# Designing a minibinder for a Capitella teleta TIR domain

The target is a TIR domain-containing protein from Capitella teleta.

Target sequence: MFDGEYDAFVSFAWDDREAVRTVSESLEGEHGFSCCLHDRDFHPAQPFLDQMGRSMDASRRVLCFLSPDFVKSKYCVWEFKHSFEEDDLRGMRRLVAILLEPVNDTDFDKTNEVVRKYISKFTYLDINDPDFMVKLLRIMARGKG

Starting binder: MLSEESRERLYEIFGPDPTLEDLAELIYNMGGLPDDEEIIALAPPLGVTAEELRRAYEEYARRRRAR

Here is the predicted structure of the unmutated complex.
């Protein structure tokens, strides 16, 4: 059993929240995984910035929902980069990239190149894939006792 | 007052000189909540008032909702 706080930390740009909630509600309601969404789950009496890193580091997976808004957000890119670097330190891959909509070459620059490099080298999921939830559930089930 | 962890996080996200626009983006992506305690803590290090920061956030949010 994972001893961390959540099965999945959910990283997303605020304007994508509707699509993201559809996925997180399915993971929780239909499949029993626990998800951390900052707008719902952060403790109101604690600083947001402190909880941001702690919740992500305590989660078994980090689900990053990629979109043009995601890659243009310094906040979201930091979460992606932090998770990617933490995975190297831990020697395990918790980061799961999920494509919500296409991200064009013009959306990338030096500040978010880590995201471009990741999706060019690593497997990622596409929310429009007919098998998206099956693939995500398989990933979520790995390492859970 | 910002904790050491929060100050370090802010630096990692935005670098040494975050702008009002950067902070407005942060607040927007936090869920659009004007948390007075966190807004009050963020403003002094940048030499701005909490009112200036709240206005910058409100303008940013208006622009995003108009899209």
């Amino acid at each position: 059993m994972f001893d961390g706080e959540y099965d999945a930390f959910v990283s997303f740009a605020w304007d994508d929240r509707e699509a993201v909630r559809t996925v997180s509600e399915s993971l929780e309601g239909e499949h029993g995984f626990s998800c951390c969404l900052h707008d719902r789950d952060f403790h109101p009496a604690q600083p947001f910035l402190d909880q941001m890193g702690r919740s992500m580091d305590a989660s078994r997976r980090v689900l990053c929902f990629l979109s043009p808004d995601f890659v243009k957000s310094k906040y979201c890119v930091w979460e992606f980069k932090h998770s990617f670097e933490e995975d190297d330190l831990r020697g395990m891959r918790r980061l799961v990239a999920i494509l919500l909509e296409p991200v064009n070459d013009t959306d990338f620059d030096k500040t978010n190149e880590v995201v471009r490099k990741y999706i060019s080298k690593f497997t990622y999921l596409d929310i429009n894939d007919p098998d998206f939830m099956v693939k995500l559930l398989r990933i979520m089930a790995r390492g859970k006792g | 007052m910002l904790s050491e962890e929060s100050r370090e996080r802010l630096y990692e996200i935005f670098g040494p000189d975050p702008t009002l626009e950067d902070l407005a983006e942060l607040i927007y992506n936090m869920g659009g909540l004007p948390d007075d305690e966190e807004i009050i803590a963020l403003a002094p290090p940048l030499g701005v008032t909490a009112e200036e920061l709240r206005r910058a956030y409100e303008e940013y949010a208006r622009r995003r909702r108009a899209r």

Every structure and binding outcome here is computed, not measured.

## Step 1: I13K and E38R

The starting binder is the first template, the design to beat. How does it fare with positive charges in helices 1 and 3?

Result: It is far less likely to bind, by the model. Binder Ile13 originally packs against target Met52, Lys74 and Trp78, while binder Glu38 rests on target Pro47 and Phe48 and hydrogen-bonds to the backbone of Phe48 and Leu49. The variant has no reliable placement, so its contacts cannot be read.

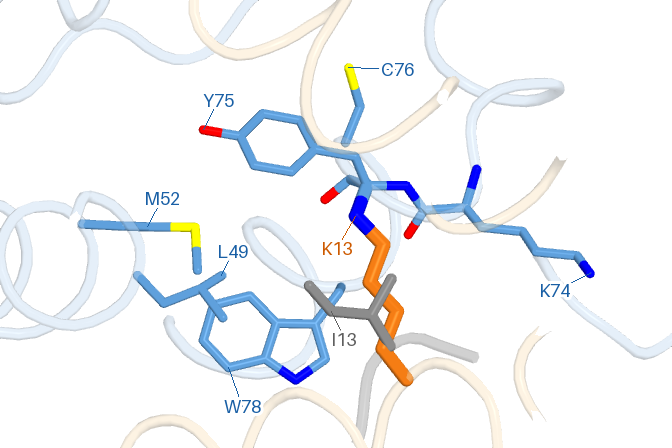
I13K near target Met52, Lys74 and Trp78, with the old side chain gray, the new one orange and target residues blue. These views use one predicted model apiece and draw its polar contacts as dashes; some don't hold up in repeat predictions, and the text doesn't count them.

## Step 2: I13R and E38F

What happens with arginine and phenylalanine at those positions?

Result: The pair is predicted to be very harmful, and again the binder cannot be placed with confidence. A positive charge may suit neither the greasy target Met52 and Trp78 nor the like-charged Lys74. However, both steps also remove the binder's Glu38, so the blame cannot be divided.

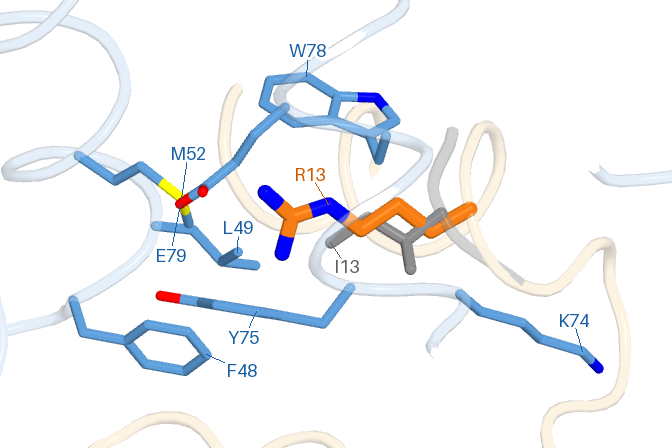
I13R near target Met52, Lys74 and Trp78.

## Step 3: R9N, R64G and R67Q

What follows from replacing three binder arginines?

Result: The change is predicted to be harmless, with no real gain, so the template stays. Binder Asn9 keeps target Trp78 but gives up Leu49 and Met52, and the salt bridges to target Asp15 and Asp69 disappear. The binder shifts, bringing its Leu2 onto target Leu49 and its Leu10 onto Met52, which may compensate.

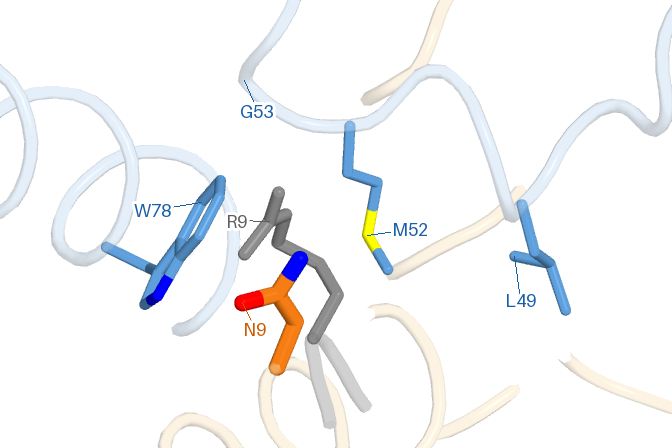
R9N near target Leu49, Met52 and Trp78.

## Step 4: E25T and G31L

How do substitutions in helix 2 and the following loop fare?

Result: The modelled interface deteriorates sharply. Binder Thr25 loses glutamate's hydrogen bonds to target Ser73 and the Lys74 backbone, while binder Leu31 only grazes target Trp14. Threonine's branching may strain the helix, or leucine may disturb a loop that needs glycine's flexibility.

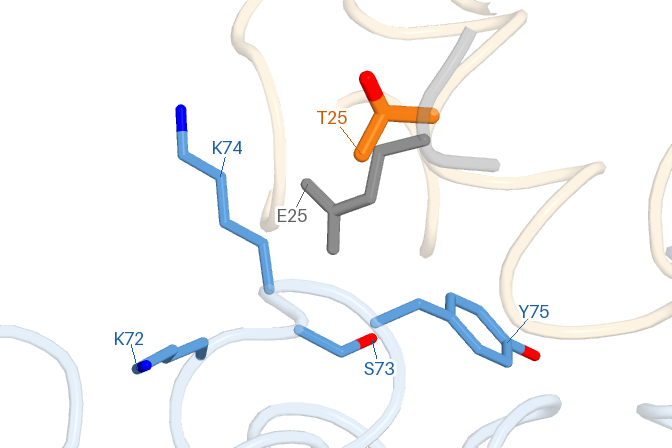
E25T near target Ser73, Lys74 and Tyr75.

## Step 5: E12Y and E38D

What comes of a ring in helix 1 and a shorter acid in helix 3?

Result: This variant is less likely to bind, by the model. Binder Tyr12 still packs on target Trp78, but its hydrogen bond moves from there to Lys81. Binder Asp38 keeps glutamate's charge yet loses the bonds to the target's Phe48 and Leu49 backbone, suggesting that reach matters here.

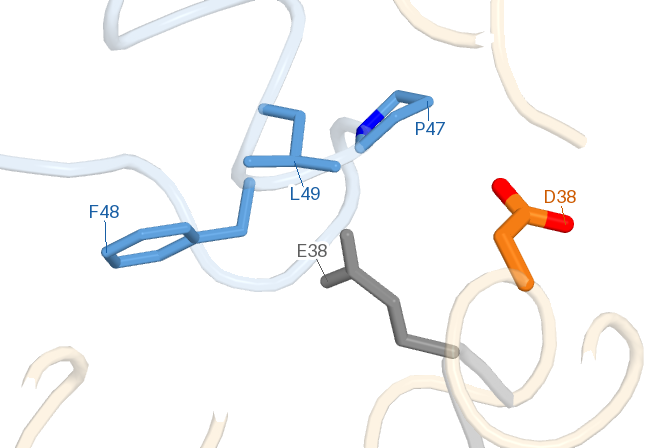
E38D near target Pro47, Phe48 and Leu49.

## Step 6: E12F and E25Q

What is the effect of neutralizing these two helical glutamates?

Result: A large deterioration appears in the modelled interface. Binder Phe12 lies against target Trp78 but cannot keep the hydrogen bond. Binder Gln25 trades its bond to target Ser73 for one to the Lys72 backbone. Binder Arg9 and Ile13 both leave target Met52, so helix 1 may be less well seated.

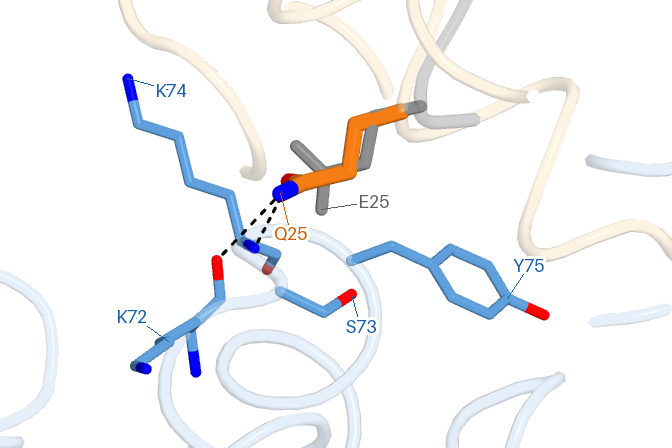
E25Q near target Lys72, Ser73 and Lys74.

## Step 7: E5D and Y28T

How does the binder respond to smaller side chains in helices 1 and 2?

Result: Binding becomes much less likely, by the model. Binder Asp5 draws back from target Asp50, which should ease repulsion. The likelier cost is at binder position 28, where threonine still meets target Trp14 but loses tyrosine's packing and hydrogen bond with Asp15.

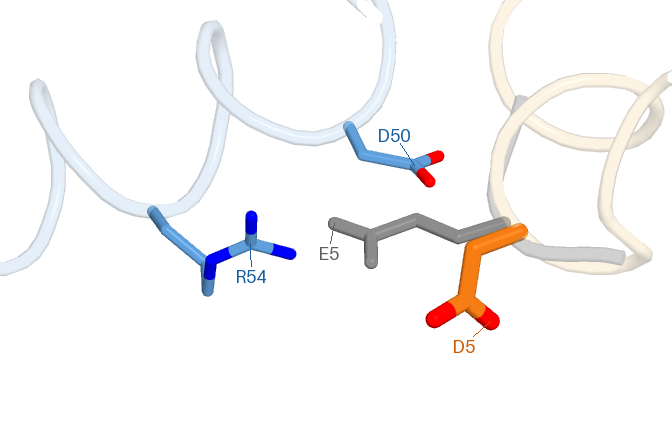
E5D near target Asp50 and Arg54.

## Step 8: E5R, P34V and D35P

What does a charge reversal in helix 1 do alongside two loop substitutions?

Result: The modelled interface improves, and this design becomes the template. Binder Arg5 only brushes target Asp50, but two acids no longer sit together. Binder Val34 packs on target Phe48, where proline made no lasting contact, and binder Leu26 moves from target Leu49 to Phe48. Binder Pro35 hardly meets the target. Less repulsion and better burial of that ring may both contribute.

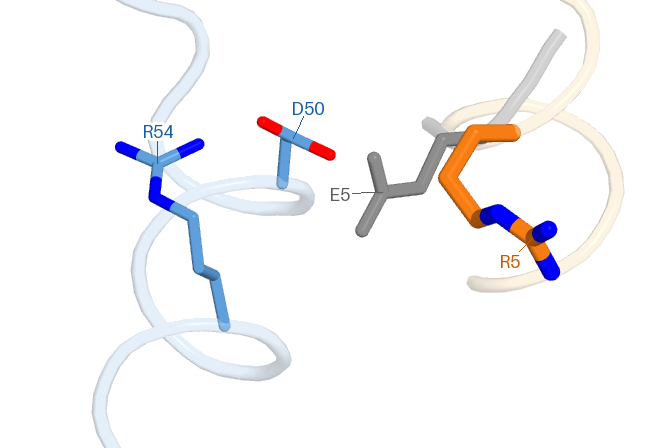
E5R near target Asp50 and Arg54.

## Step 9: E25Y and E38Y

How do tyrosines fare in helices 2 and 3?

Result: Together they are predicted to be harmful. Binder Tyr25 preserves the contacts with target Ser73. Binder Tyr38 covers target Pro47, Phe48 and Leu49 but loses the hydrogen bond to the Phe48 backbone. Extra packing may be a poor substitute for an acid that can accept a backbone NH.

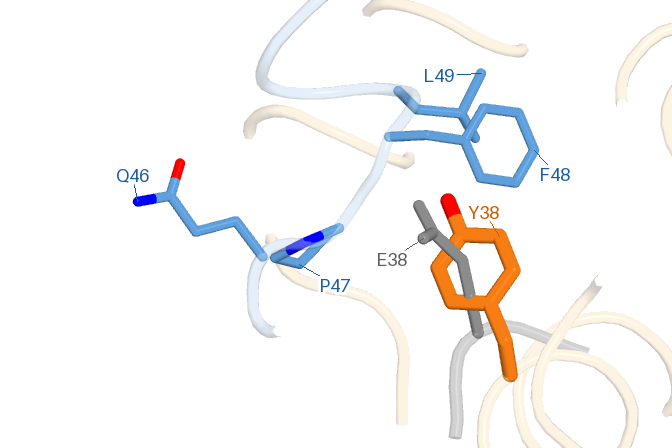
E38Y near target Pro47, Phe48 and Leu49.

## Step 10: R9N and G31E

What happens when Asn9 is paired with an acid in the binder's loop?

Result: The design is less likely to bind, by the model. Binder Asn9 bonds to the target's Leu49 backbone and keeps Met52 but loses Trp78. Binder Glu31 gains contacts with target Trp14 and His38 while crowding the negative Asp39. Since R9N is tolerated in step 3, Glu31 is the stronger suspect, though the backgrounds differ.

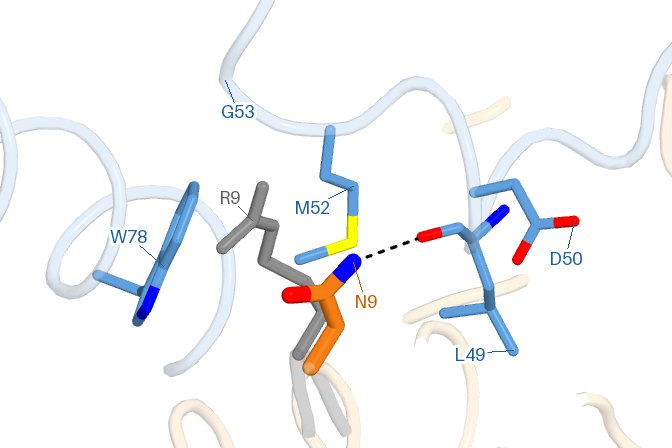
R9N near target Leu49, Met52 and Trp78.

## Step 11: R5E, L26F and P35D

What if two starting residues return and helix 2 gains a ring?

Result: The modelled interface deteriorates. Binder Glu5 forms a salt bridge with target Arg54 but again sits against Asp50, while binder Asp35 stays peripheral. Binder Phe26 keeps target Tyr75 and swaps Phe48 for Leu49, and binder Val34 also leaves Phe48. This undoes much of step 8, plausibly explaining the decline.

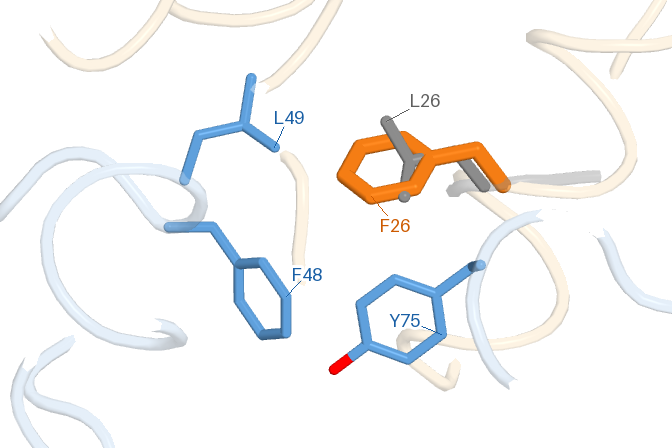
L26F near target Phe48, Leu49 and Tyr75.

## Step 12: Y28F and N29D

How do two small chemical changes in helix 2 fare?

Result: They are predicted to be severely harmful. Binder Phe28 keeps its packing but has no hydroxyl for target Asp15. Binder Asp29 loses the bond to the target's Trp14 backbone, probably because it lacks asparagine's NH2 donor. Binder Glu25 also lets go of target Ser73.

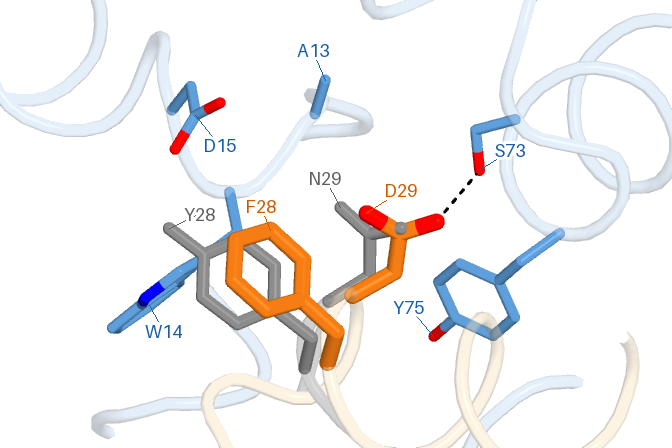
N29D and Y28F near target Trp14, Asp15, Ser73 and Tyr75.

## Step 13: N29Q and L33N

What comes of a longer amide in helix 2 and a polar loop residue?

Result: The binder is more likely to bind, by the model, and both substitutions enter the template. Binder Gln29 retains the hydrogen bonds with target Trp14 and His38, and packs on Ser73 instead of bonding to it. Binder Asn33 gives up leucine's packing on target Asp39, a poor partner for a greasy side chain. The contacts do not clearly explain the gain.

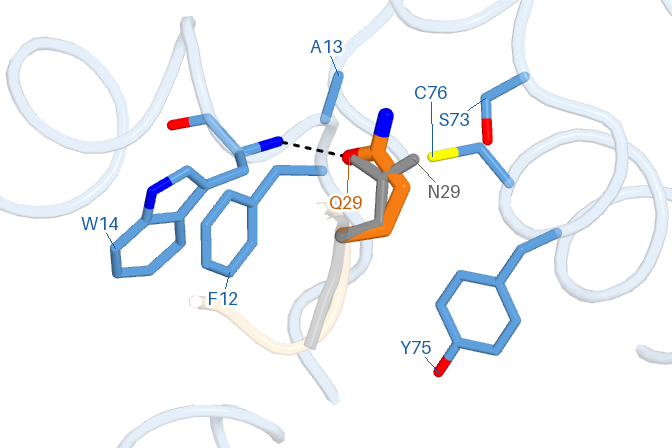
N29Q near target Trp14, Ser73 and Tyr75.

## Step 14: R9I, M30G and V34L

What follows from changing helix 1, helix 2 and the next loop together?

Result: The combination is predicted to be harmful. Binder Ile9 packs well but loses arginine's bond to the target's Met52 backbone. Binder Gly30 gives up methionine's packing on target His38, Phe48 and Tyr75, probably leaving a cavity. Binder Leu34 still reaches target Phe48, but binder Leu26 and Leu42 lose it.

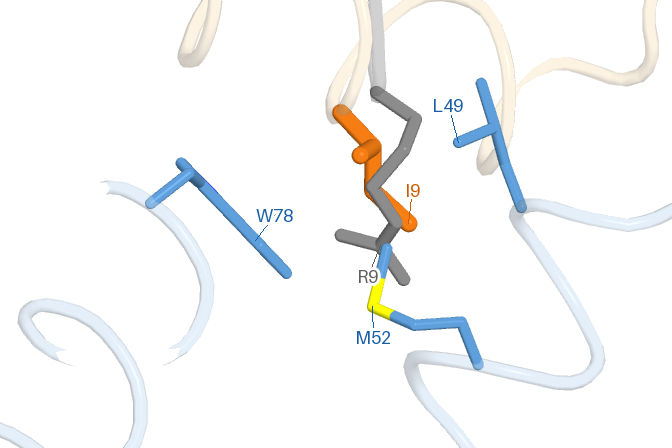
R9I near target Leu49, Met52 and Trp78.

## Step 15: S6Q and E25A

How does lengthening a helix 1 side chain and trimming one in helix 2 turn out?

Result: The modelled interface improves, giving a new template. Binder Gln6 keeps a hydrogen bond to target Asp50 and now packs on it as well as Leu49. Binder Ala25 leaves target Ser73, while binder Gln29 gains contacts with target Ala13 and the Phe12 backbone. Glu25's contacts are evidently dispensable here, and helix-friendly alanine may let its neighbours settle.

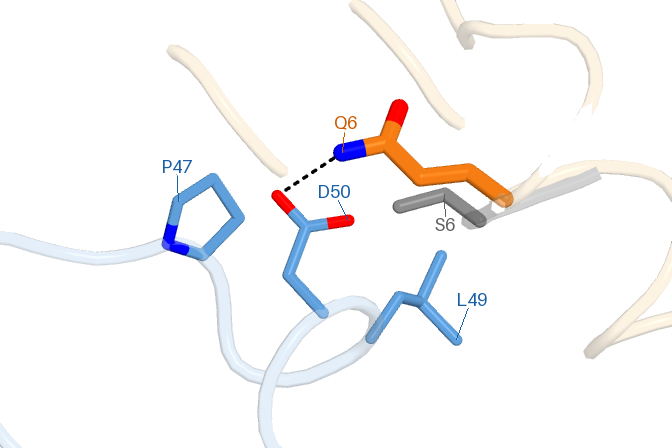
S6Q near target Pro47, Leu49 and Asp50.

## Step 16: R9Q, Y28D and V34I

What do an amide, an acid and a larger loop residue do together?

Result: By the model, binding is less likely. Binder Gln9 packs on target Leu49, Met52 and Trp78 but loses the Met52 backbone bond, while binder Ile34 keeps target Phe48. Binder Asp28 abandons target Asp15 and scarcely reaches Trp14. Replacing a ring and donor with an acid beside another acid is the likeliest cost.

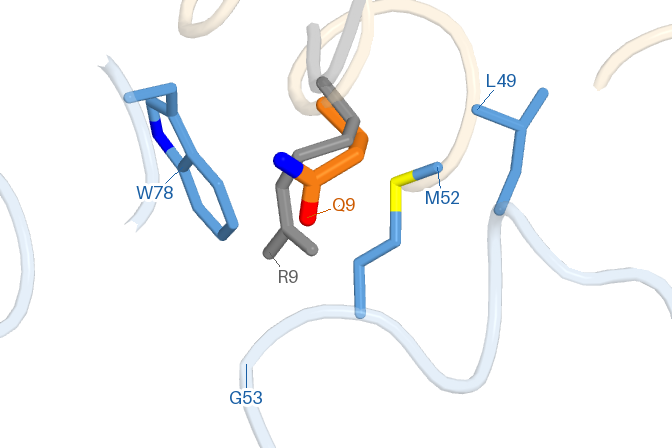
R9Q near target Leu49, Met52 and Trp78.

## Step 17: Q6L and V34I

How does leucine in helix 1 fare with isoleucine in the loop?

Result: This pair is predicted to be harmful. Binder Leu6 keeps target Leu49 but loses both packing and hydrogen bonding with Asp50, and binder Arg9 switches its backbone partner from target Met52 to Leu49. Because binder Ile34 still covers target Phe48, the missing polar contact seems the better explanation.

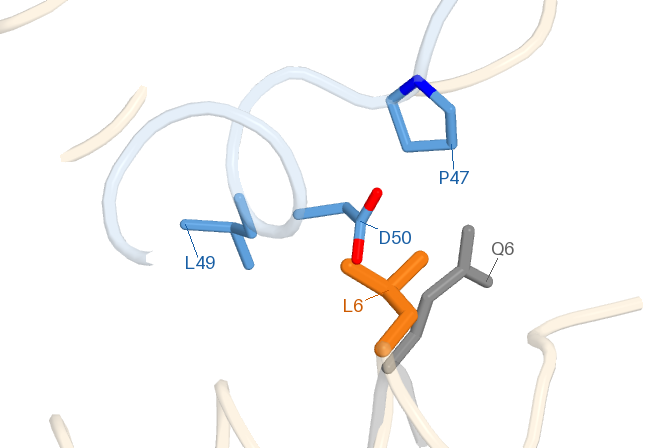
Q6L near target Pro47, Leu49 and Asp50.

## Step 18: L2Q and Y28F

What happens with a polar residue near the binder's N-terminus and one less hydroxyl in helix 2?

Result: The modelled interface deteriorates. Binder position 2 is marginal before and after, although binder Gln6 loses target Asp50. Binder Phe28 packs on target Trp14 and Asp15 but again loses the Asp15 hydrogen bond, supporting a role for tyrosine's hydroxyl without isolating it.

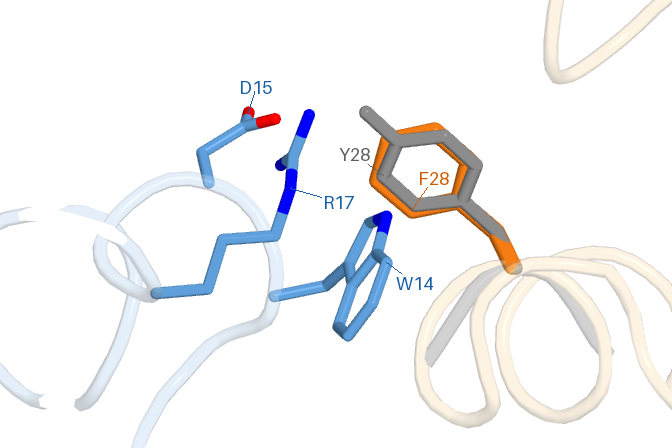
Y28F near target Trp14, Asp15 and Arg17.

## The final design

The best design comes from step 15 and carries E5R, S6Q, E25A, N29Q, L33N, P34V and D35P. By the model, it is far more likely to bind than the starting binder, and its interface is confidently predicted.

Final sequence: MLSERQRERLYEIFGPDPTLEDLAALIYQMGGNVPDEEIIALAPPLGVTAEELRRAYEEYARRRRAR

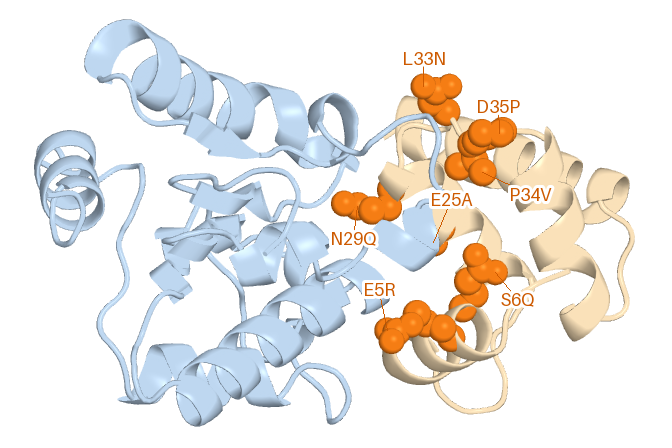
The final complex, with the target pale blue, the binder pale orange and side chains that differ from the start as orange spheres.

## What this target wants from a binder

The predictions favor hydrophobic packing edged by well-placed hydrogen bonds, although no substitution is tested alone. Binder Leu26, Met30, Val34 and Leu42 surround target Phe48, with the first two also meeting Tyr75. Binder Ile13 supplies a nonpolar side chain for target Met52, Lys74, Tyr75 and Trp78, and Arg9 lies along Met52 and Trp78.

Among the binder's polar positions, the predictions favor tyrosine at 28 for target Trp14 and Asp15, an amide at 29 for the Trp14 backbone, glutamate at 38 for the Phe48 backbone, glutamine at 6 for Asp50, and glutamate at 12 for Trp78. Binder Asp22 pairs with target Lys74. The salt bridges from binder Arg64 and Arg67 appear less important, and position 25 can be alanine.

The predictions disfavor a positive charge at binder position 13, glycine at 30, larger residues at 31, and acids at 5, 28 or 29. They also argue against losing the hydroxyl at 28 or shortening the acid at 38.